# Shaping a nanobody against the helical face of FlgC

A methionine lies at the heart of this site, on a mostly helical surface where leucines, an isoleucine and a tyrosine mingle with charged side chains. The target is FlgC, a flagellar basal body rod protein from Methylobacterium, and the binder was a 124-residue nanobody. Every structure and binding effect described here was inferred by computation, and none was observed experimentally.

Target sequence: MGEVTGRDLAIGGMRVQAARLRVIMENLANAESTAATPGGDPYRRRHVLFEPVGEDPSPRLRVAANTSAFPLRRMADHPAADAAGLVKLPNVNSVAETMDLRNAIGAYQKNLDVVSAFERIEQATIDVLKA

Starting nanobody: QVKLEESGGGLVQAGGSLRLSCAASERADRVGLMAWFRQAPGAEREFVAVILWRGGPTYYADSVKGRFTISRDNAKVTVYLQMNNLKREDTAVYFCAVEVYGDSRTGRPDFLYWGQGTQVTVSS

Backbone model:
Amino acid sequence: MGEVTGRDLAIGGMRVQAARLRVIMENLANAESTAATPGGDPYRRRHVLFEPVGEDPSPRLRVAANTSAFPLRRMADHPAADAAGLVKLPNVNSVAETMDLRNAIGAYQKNLDVVSAFERIEQATIDVLKA
Amino acid sequence: QVKLEESGGGLVQAGGSLRLSCAASERADRVGLMAWFRQAPGAEREFVAVILWRGGPTYYADSVKGRFTISRDNAKVTVYLQMNNLKREDTAVYFCAVEVYGDSRTGRPDFLYWGQGTQVTVSS
């Protein structure tokens, strides 16, 4: 019978959500990270992609940059301002990132609850065999 | 407005240790997580460690695993970062962050709040 258990799937889910948490928090931490040079590109929003690896419950994780356009704002005195006085701002929406953070926290906790339930069942089985 | 009070930074020789702390002005039942980030001059802010408030699971950046330990005091709504075997590349301003649930009665949204940062400098 397959070697992948519900516990293994939940552990894989925890790893996916942990990777999402890290990336979301880095986006939030850099939501105002503008370039050091005139007309330069600011921090670009990142996101996690995952690819199944055969029957492995732990997919391969990759971090990719968001290709959406940078918002522009007139800030002529800013170090990143171009000749027209426009600054590229990170393409990070802090409200949306915060919602994604909450979702990733919740999903992680659900997977952890599954792992904990398997551990309690395993311990109860051991206790019965000892009696 | 949530206030974060960071402390514990300073100057230390490579191989040494420091302990950072950060207290949030918030009720524990409204906290989702607390985290540490750091920023070296001219660099992006970088994730260091996080503790999820429910249950207390933790995560670390690969660069600090085995050397840094995040922990909490739930009653004081305080997070700690024990930093051991410090290296020159650990030199940065360290920021504390807290995720706080919104409150429909006051209109407060869910939000991630940031501290002012504390300088850690590792000399060779």

Residues are numbered sequentially along each chain, without an antibody numbering scheme. At the start, the nanobody's Leu33, Phe37, Phe47 and Val50 gathered around the target's Met25. Its CDR2 lay against the target's Tyr108, and its CDR3 against the target's Arg102. Every swap was made in the nanobody, and each candidate was compared with the baseline, the best design up to that point.

## Tyr59Gln

Tyr59 in CDR2 packed against the target's Ala18 and Tyr108 and hydrogen-bonded to the latter. With glutamine there, the candidate was a much better predicted binder and became the baseline.

Gln59 kept only the Ala18 contact, and the nanobody's Leu33 lost touch with the target's Leu101. These losses do not explain the gain, though a slimmer side chain may have let CDR2 settle more comfortably.

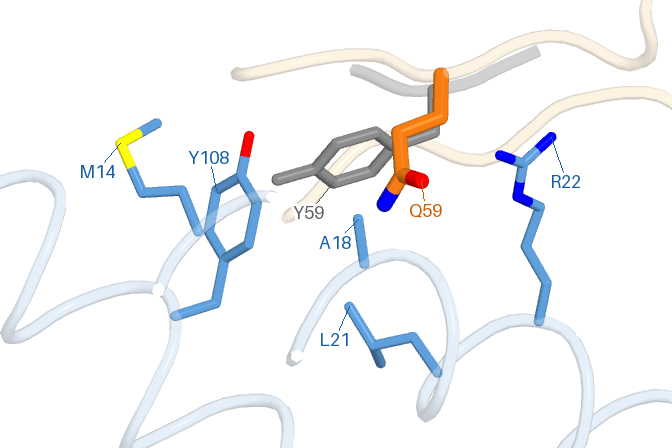
Tyr59Gln is shown near the target's Ala18 and Tyr108, with the old side chain gray, the new one orange and target residues blue. Only one of the repeated predictions is pictured each time, with dashes for its possible hydrogen bonds; the discussion ignores those that don't recur across predictions.

## Leu52Phe/Tyr101Ser/Asp110Gln

Leu52 in CDR2 rested on the target's Leu21 and Tyr108. In CDR3, Tyr101 hydrogen-bonded to the target's Arg102 and Asp110 formed a salt bridge with it. Computed binding went up, and all three swaps were carried forward.

Phe52 kept the leucine's partners, Ser101 made no steady contact, and Gln110 lay against Arg102 without a salt bridge. The nanobody's Pro57 also loosened from Tyr108. An aromatic ring may suit the Leu21 patch, but no single swap could be credited.

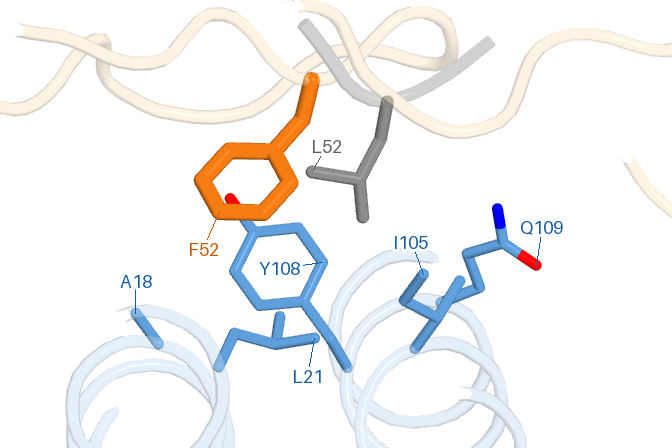
Leu52Phe is shown with the target's Leu21, Ile105 and Tyr108.

## Phe52Tyr/Arg54Lys/Pro57Glu

In CDR2, Phe52 sat on the target's Leu21 and Tyr108, Arg54 grazed its Gln109 and Leu112, and Pro57 brushed its Met14 and Tyr108. The three swaps were predicted to weaken binding greatly, and the baseline stayed.

The candidate could not be placed reliably, so no new contacts could be read. A hydroxyl and a carboxylate may have been unwelcome near this largely nonpolar patch.

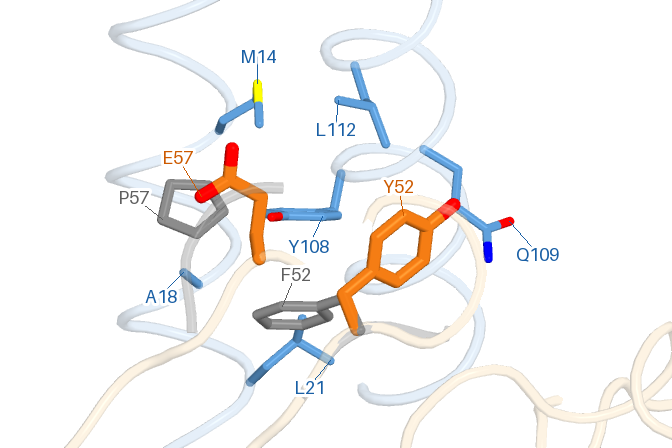
Phe52Tyr and Pro57Glu are overlaid on the earlier pose, near the target's Met14, Leu21 and Tyr108.

## Phe52Val/Gly55Trp/Gln59Ile

Besides Phe52 on the target's Leu21 and Tyr108, this candidate changed Gly55, which skimmed the target's Tyr108 and Leu112, and Gln59, now only lightly touching its Ala18. It was a far poorer predicted binder and was dropped.

Trp55 reached the target's Gln109 and Leu112, and Ile59 packed on Ala18, but Val52 held no steady contact. Valine was probably too short, and added contacts elsewhere did not appear to compensate.

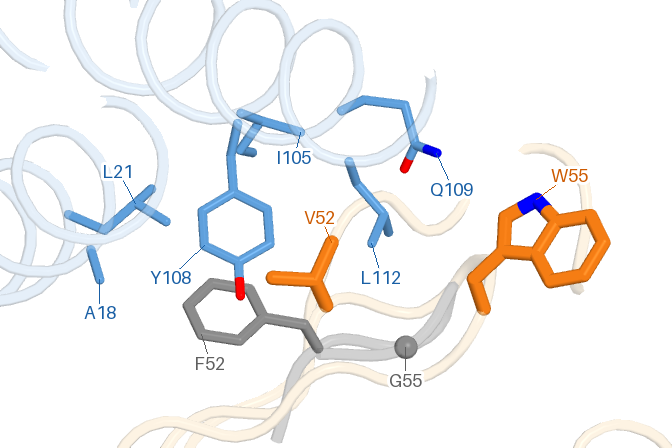
Gly55Trp and Phe52Val are shown with the target's Leu21, Tyr108, Gln109 and Leu112.

## Val50Ile/Phe52Ile/Pro57Arg

Val50 in CDR2 touched the target's Met25, Phe52 covered its Leu21 and Tyr108, and Pro57 lay at the fringe by its Met14. Computed binding fell steeply, leaving the baseline in place.

No trustworthy pose emerged. Isoleucine branches close to the backbone and may have fitted poorly at 52, while removing the proline could have loosened the loop.

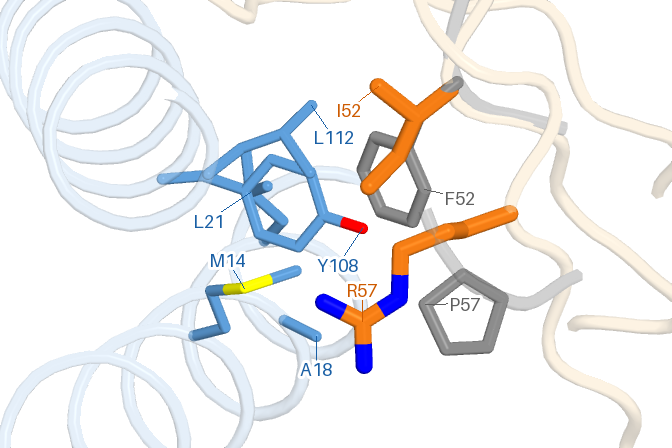
Pro57Arg and Phe52Ile are laid onto the earlier pose, beside the target's Met14, Leu21 and Tyr108.

## Gly55Ser/Glu99Arg/Leu112Phe

Gly55 sat at the edge of the site by the target's Tyr108. In CDR3, Glu99 packed on the target's Ile105, and the nanobody's Leu112 nestled among the target's Met25, Leu28 and Leu101. This set was expected to hurt badly and was not kept.

The complex could not be modelled with confidence. Arg99 would have brought positive charge close to the target's Arg102, and Phe112 may have overfilled the leucine's niche.

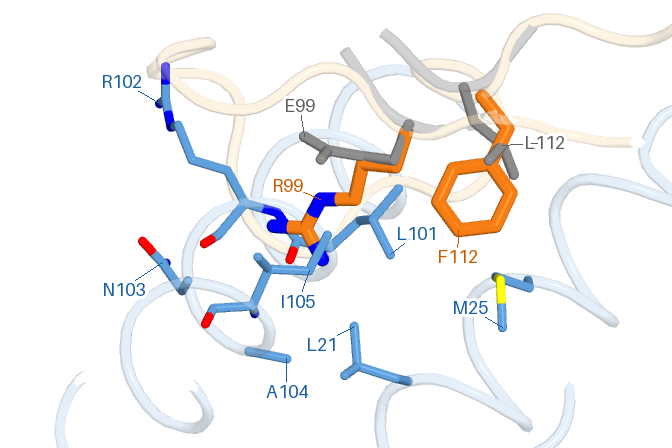
Leu112Phe and Glu99Arg are superimposed on the earlier pose, with the target's Met25, Leu101, Arg102 and Ile105.

## Val50Lys/Phe52Leu/Leu112Phe

All three original residues made nonpolar contacts with the target: Val50 with Met25, Phe52 with Leu21 and Tyr108, and the nanobody's Leu112 with Met25, Leu28 and Leu101. Replacing them was computed to be highly unfavorable, so the baseline stood.

Again the pose was uncertain. Leucine at 52 had been accommodated in the starting design, so suspicion fell on a lysine charge beside Met25 or the bulk of Phe112.

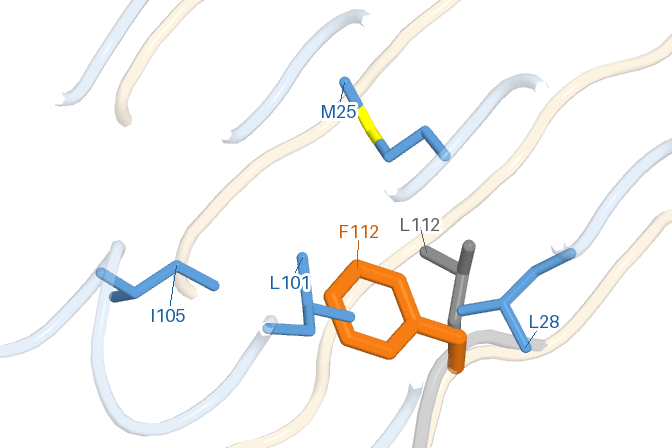
Leu112Phe is laid onto the earlier pose among the target's Met25, Leu28 and Leu101.

## Leu33Phe/Phe52Arg/Gly55Lys

Leu33 in CDR1 bridged the target's Met25 and Ile105, while Phe52 and Gly55 flanked its Tyr108. The candidate was a much poorer predicted binder and was set aside.

It found no dependable position on the target. Long cationic side chains seem a poor match for the surface around Leu21 and Tyr108, and Phe33 may have crowded the center.

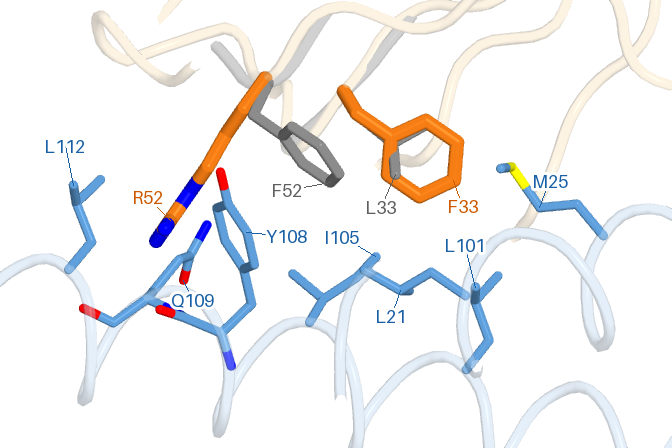
Leu33Phe and Phe52Arg are overlaid on the earlier pose, near the target's Leu21, Met25, Ile105 and Tyr108.

## Gly32Val/Leu33His/Glu99Tyr

Gly32 in CDR1 had no steady partner, Leu33 touched the target's Met25 and Ile105, and Glu99 also met Ile105. Computed binding went down sharply, and the baseline was retained.

Without a credible pose, the cause stayed open. Histidine would have put a polar ring between nonpolar side chains, and valine might have restricted a backbone that needed glycine's freedom.

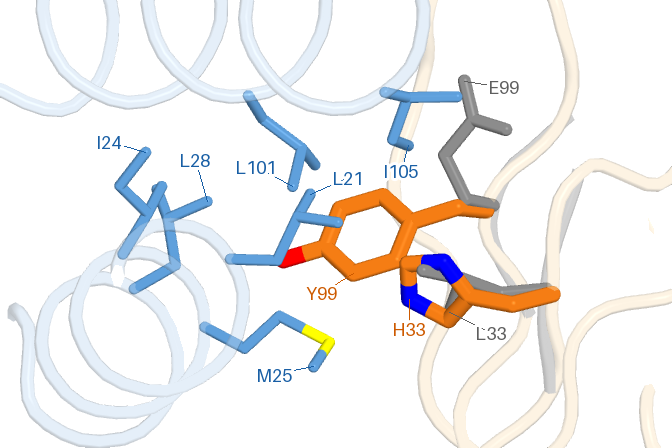
Glu99Tyr and Leu33His are placed on the earlier pose, with the target's Met25, Leu101 and Ile105.

## Glu99Phe

Glu99 had begun in a salt bridge with the target's Arg102, but in this baseline it only packed on Ile105. Phenylalanine left predicted binding essentially unchanged, and the swap was not adopted.

Phe99 spread across the target's Leu101, Arg102 and Ile105, and the nanobody's Phe47 gained a backbone hydrogen bond with the target's Glu26. The ring evidently fitted, but broader contact alone brought no computed gain.

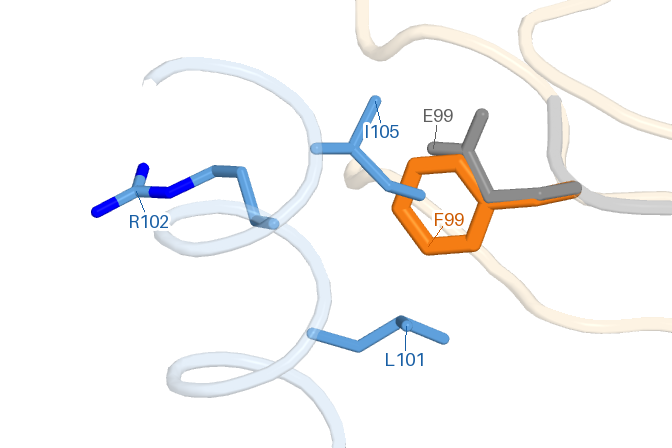
Glu99Phe is shown against the target's Leu101, Arg102 and Ile105.

## Gln110Asp

Gln110 lay against the target's Arg102. Restoring the original aspartate was predicted to weaken binding, so glutamine stayed.

Asp110 regained the salt bridge, which makes the result hard to explain from contacts. Perhaps the ion pair did not repay the cost of shedding water, particularly with the nanobody's acidic Glu99 nearby.

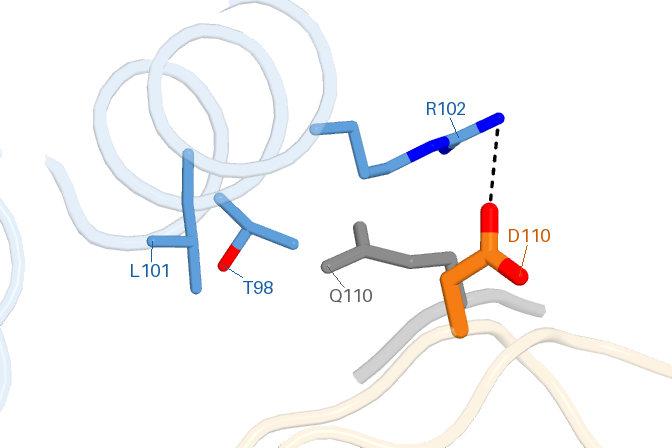
Gln110Asp is shown beside the target's Thr98, Leu101 and Arg102.

## Glu99Phe/Ser101Phe/Gln110Asp

In CDR3, Glu99 touched the target's Ile105, Ser101 had no steady partner, and Gln110 leaned on the target's Arg102. Together the swaps were computed to be favorable, and this candidate became the baseline.

Phe99 covered the target's Leu101, Arg102 and Ile105, the nanobody's Phe101 packed on Arg102 and Ile105, and Asp110 formed the salt bridge. Neither Phe99 nor Asp110 had helped alone, so the gain probably came from Phe101 or from the combination. The rings may have sheltered the arginine and held it toward the aspartate.

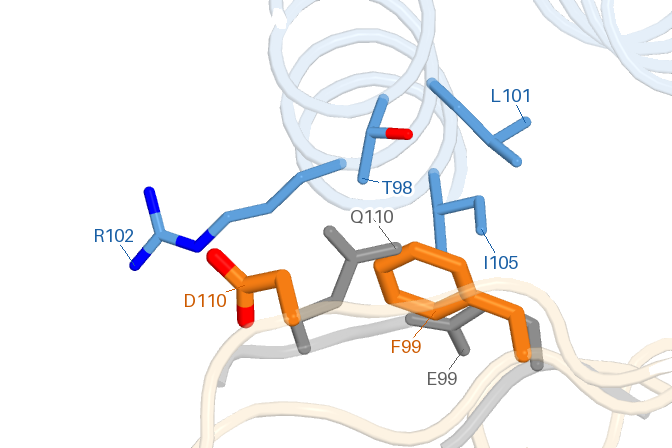
Glu99Phe and Gln110Asp are shown around the target's Leu101, Arg102 and Ile105.

## Phe99Leu

Phe99 spanned the target's Leu101, Arg102 and Ile105. Leucine in its place was expected to hurt considerably, and the baseline kept its phenylalanine.

Leu99 reached only Ile105. Over in CDR2, Arg54 also lost the contact with the target's Gln109 and the salt bridge with its Asp113 that it made in this baseline. In these surroundings, hydrophobicity alone seemed insufficient without the ring's reach and flat face.

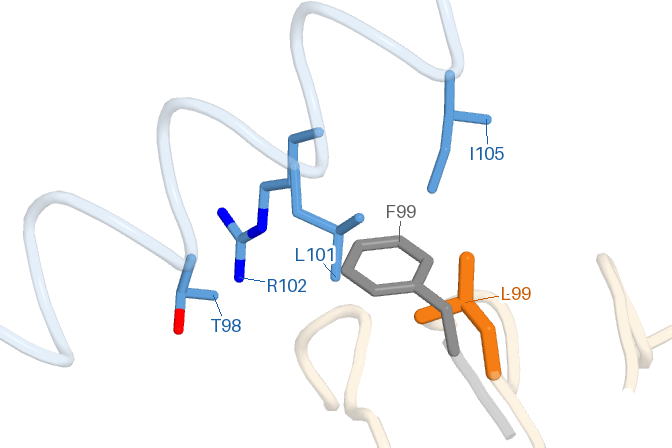
Phe99Leu is shown with the target's Leu101, Arg102 and Ile105.

## Phe52Leu

Phe52 still rested on the target's Leu21 and Tyr108. With leucine restored, computed binding stayed about level, and the baseline was unchanged.

Leu52 kept both partners. The nanobody's Val50 picked up the target's Met25 as its own Leu112 let go, and Gln59 packed on the target's Ala18 and hydrogen-bonded to its backbone. Position 52 apparently did not require an aromatic ring.

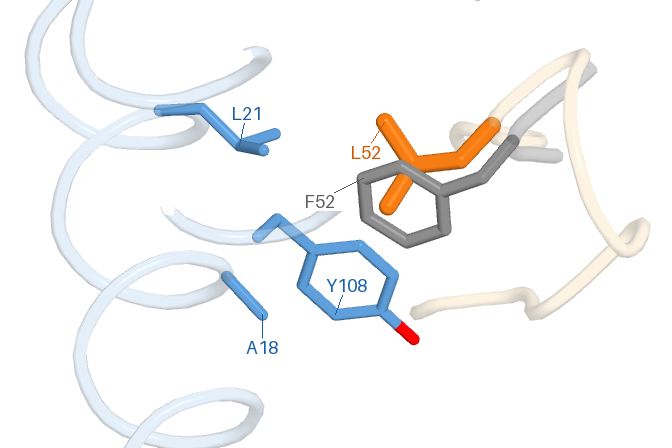
Phe52Leu is shown near the target's Ala18, Leu21 and Tyr108.

## Ala35Leu/Phe52Tyr/Asp110Glu

Ala35 in CDR1 touched the target's Met25, Phe52 lay on its Leu21 and Tyr108, and Asp110 paired with its Arg102. Enlarging all three was predicted to weaken binding severely, and none was kept.

Each new residue retained its predecessor's partners. Elsewhere, the nanobody's Phe47, Arg54 and Leu112 lost contacts with the target's Glu26, Asp113 and Met25, respectively. The added bulk may have nudged the surfaces apart, though no one swap could be blamed.

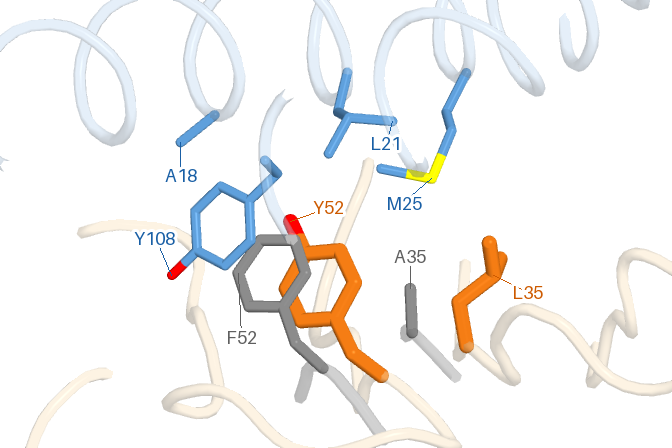
Phe52Tyr and Ala35Leu are shown with the target's Leu21, Met25 and Tyr108.

## Asp110Ile

Asp110 held the salt bridge to the target's Arg102. The isoleucine candidate was a far poorer predicted binder and was discarded.

Ile110 merely grazed the target's Ile105. The nanobody's Phe99 and Phe101 both lost Arg102, and its Arg54 lost the target's Asp113. A polar partner at 110 probably helped keep the arginine against the rings.

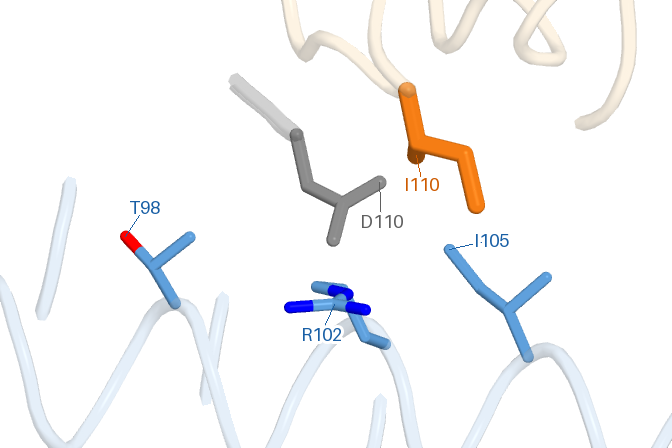
Asp110Ile is shown near the target's Thr98, Arg102 and Ile105.

## The resulting design

The best design was the Glu99Phe/Ser101Phe/Gln110Asp candidate, a far better predicted binder than the start, with a confidently modelled interface. Its net changes were Leu52Phe/Tyr59Gln/Glu99Phe/Tyr101Phe.

Final nanobody: QVKLEESGGGLVQAGGSLRLSCAASERADRVGLMAWFRQAPGAEREFVAVIFWRGGPTQYADSVKGRFTISRDNAKVTVYLQMNNLKREDTAVYFCAVFVFGDSRTGRPDFLYWGQGTQVTVSS

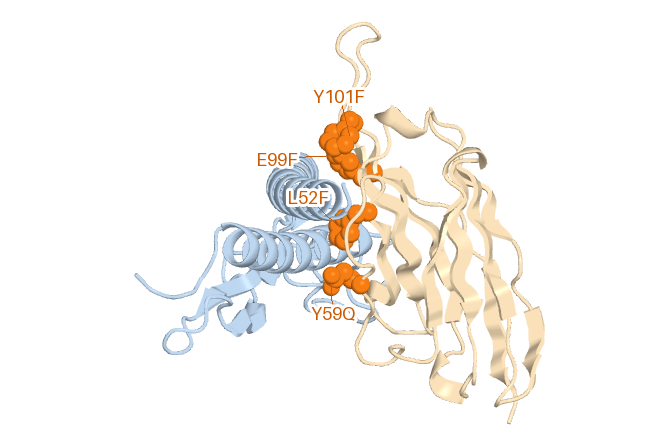
The whole final complex is shown with the target pale blue, the binder pale orange and the side chains that differ from the start as orange spheres.

## What this target wants

The predictions favor a snug nonpolar cover over the target's Met25, supplied by the nanobody's Leu33, Ala35, Phe37 and Leu112. Candidates that added bulk or polarity there fared badly, though always alongside other swaps. The framework completed the interface unedited: Glu44 paired with the target's Arg46, Arg45 made a backbone hydrogen bond with its Asn30, Phe47 lay on its Arg22 and Glu26, and Trp114 on its Ala29.

In CDR2, the predictions favor phenylalanine or leucine at 52 against the target's Leu21 and Tyr108, and glutamine over tyrosine at 59. Arg54 offered a salt bridge to the target's Asp113. Tyrosine, arginine and beta-branched residues at 52 appeared only in unfavorable combinations and warrant caution.

Around the target's Arg102 and Ile105, the predictions favor Phe99, Phe101 and Asp110 as a set, since the aspartate was computed to be unfavorable without the rings. With that set in place, they argue against shrinking 99 to leucine or putting a nonpolar isoleucine at 110.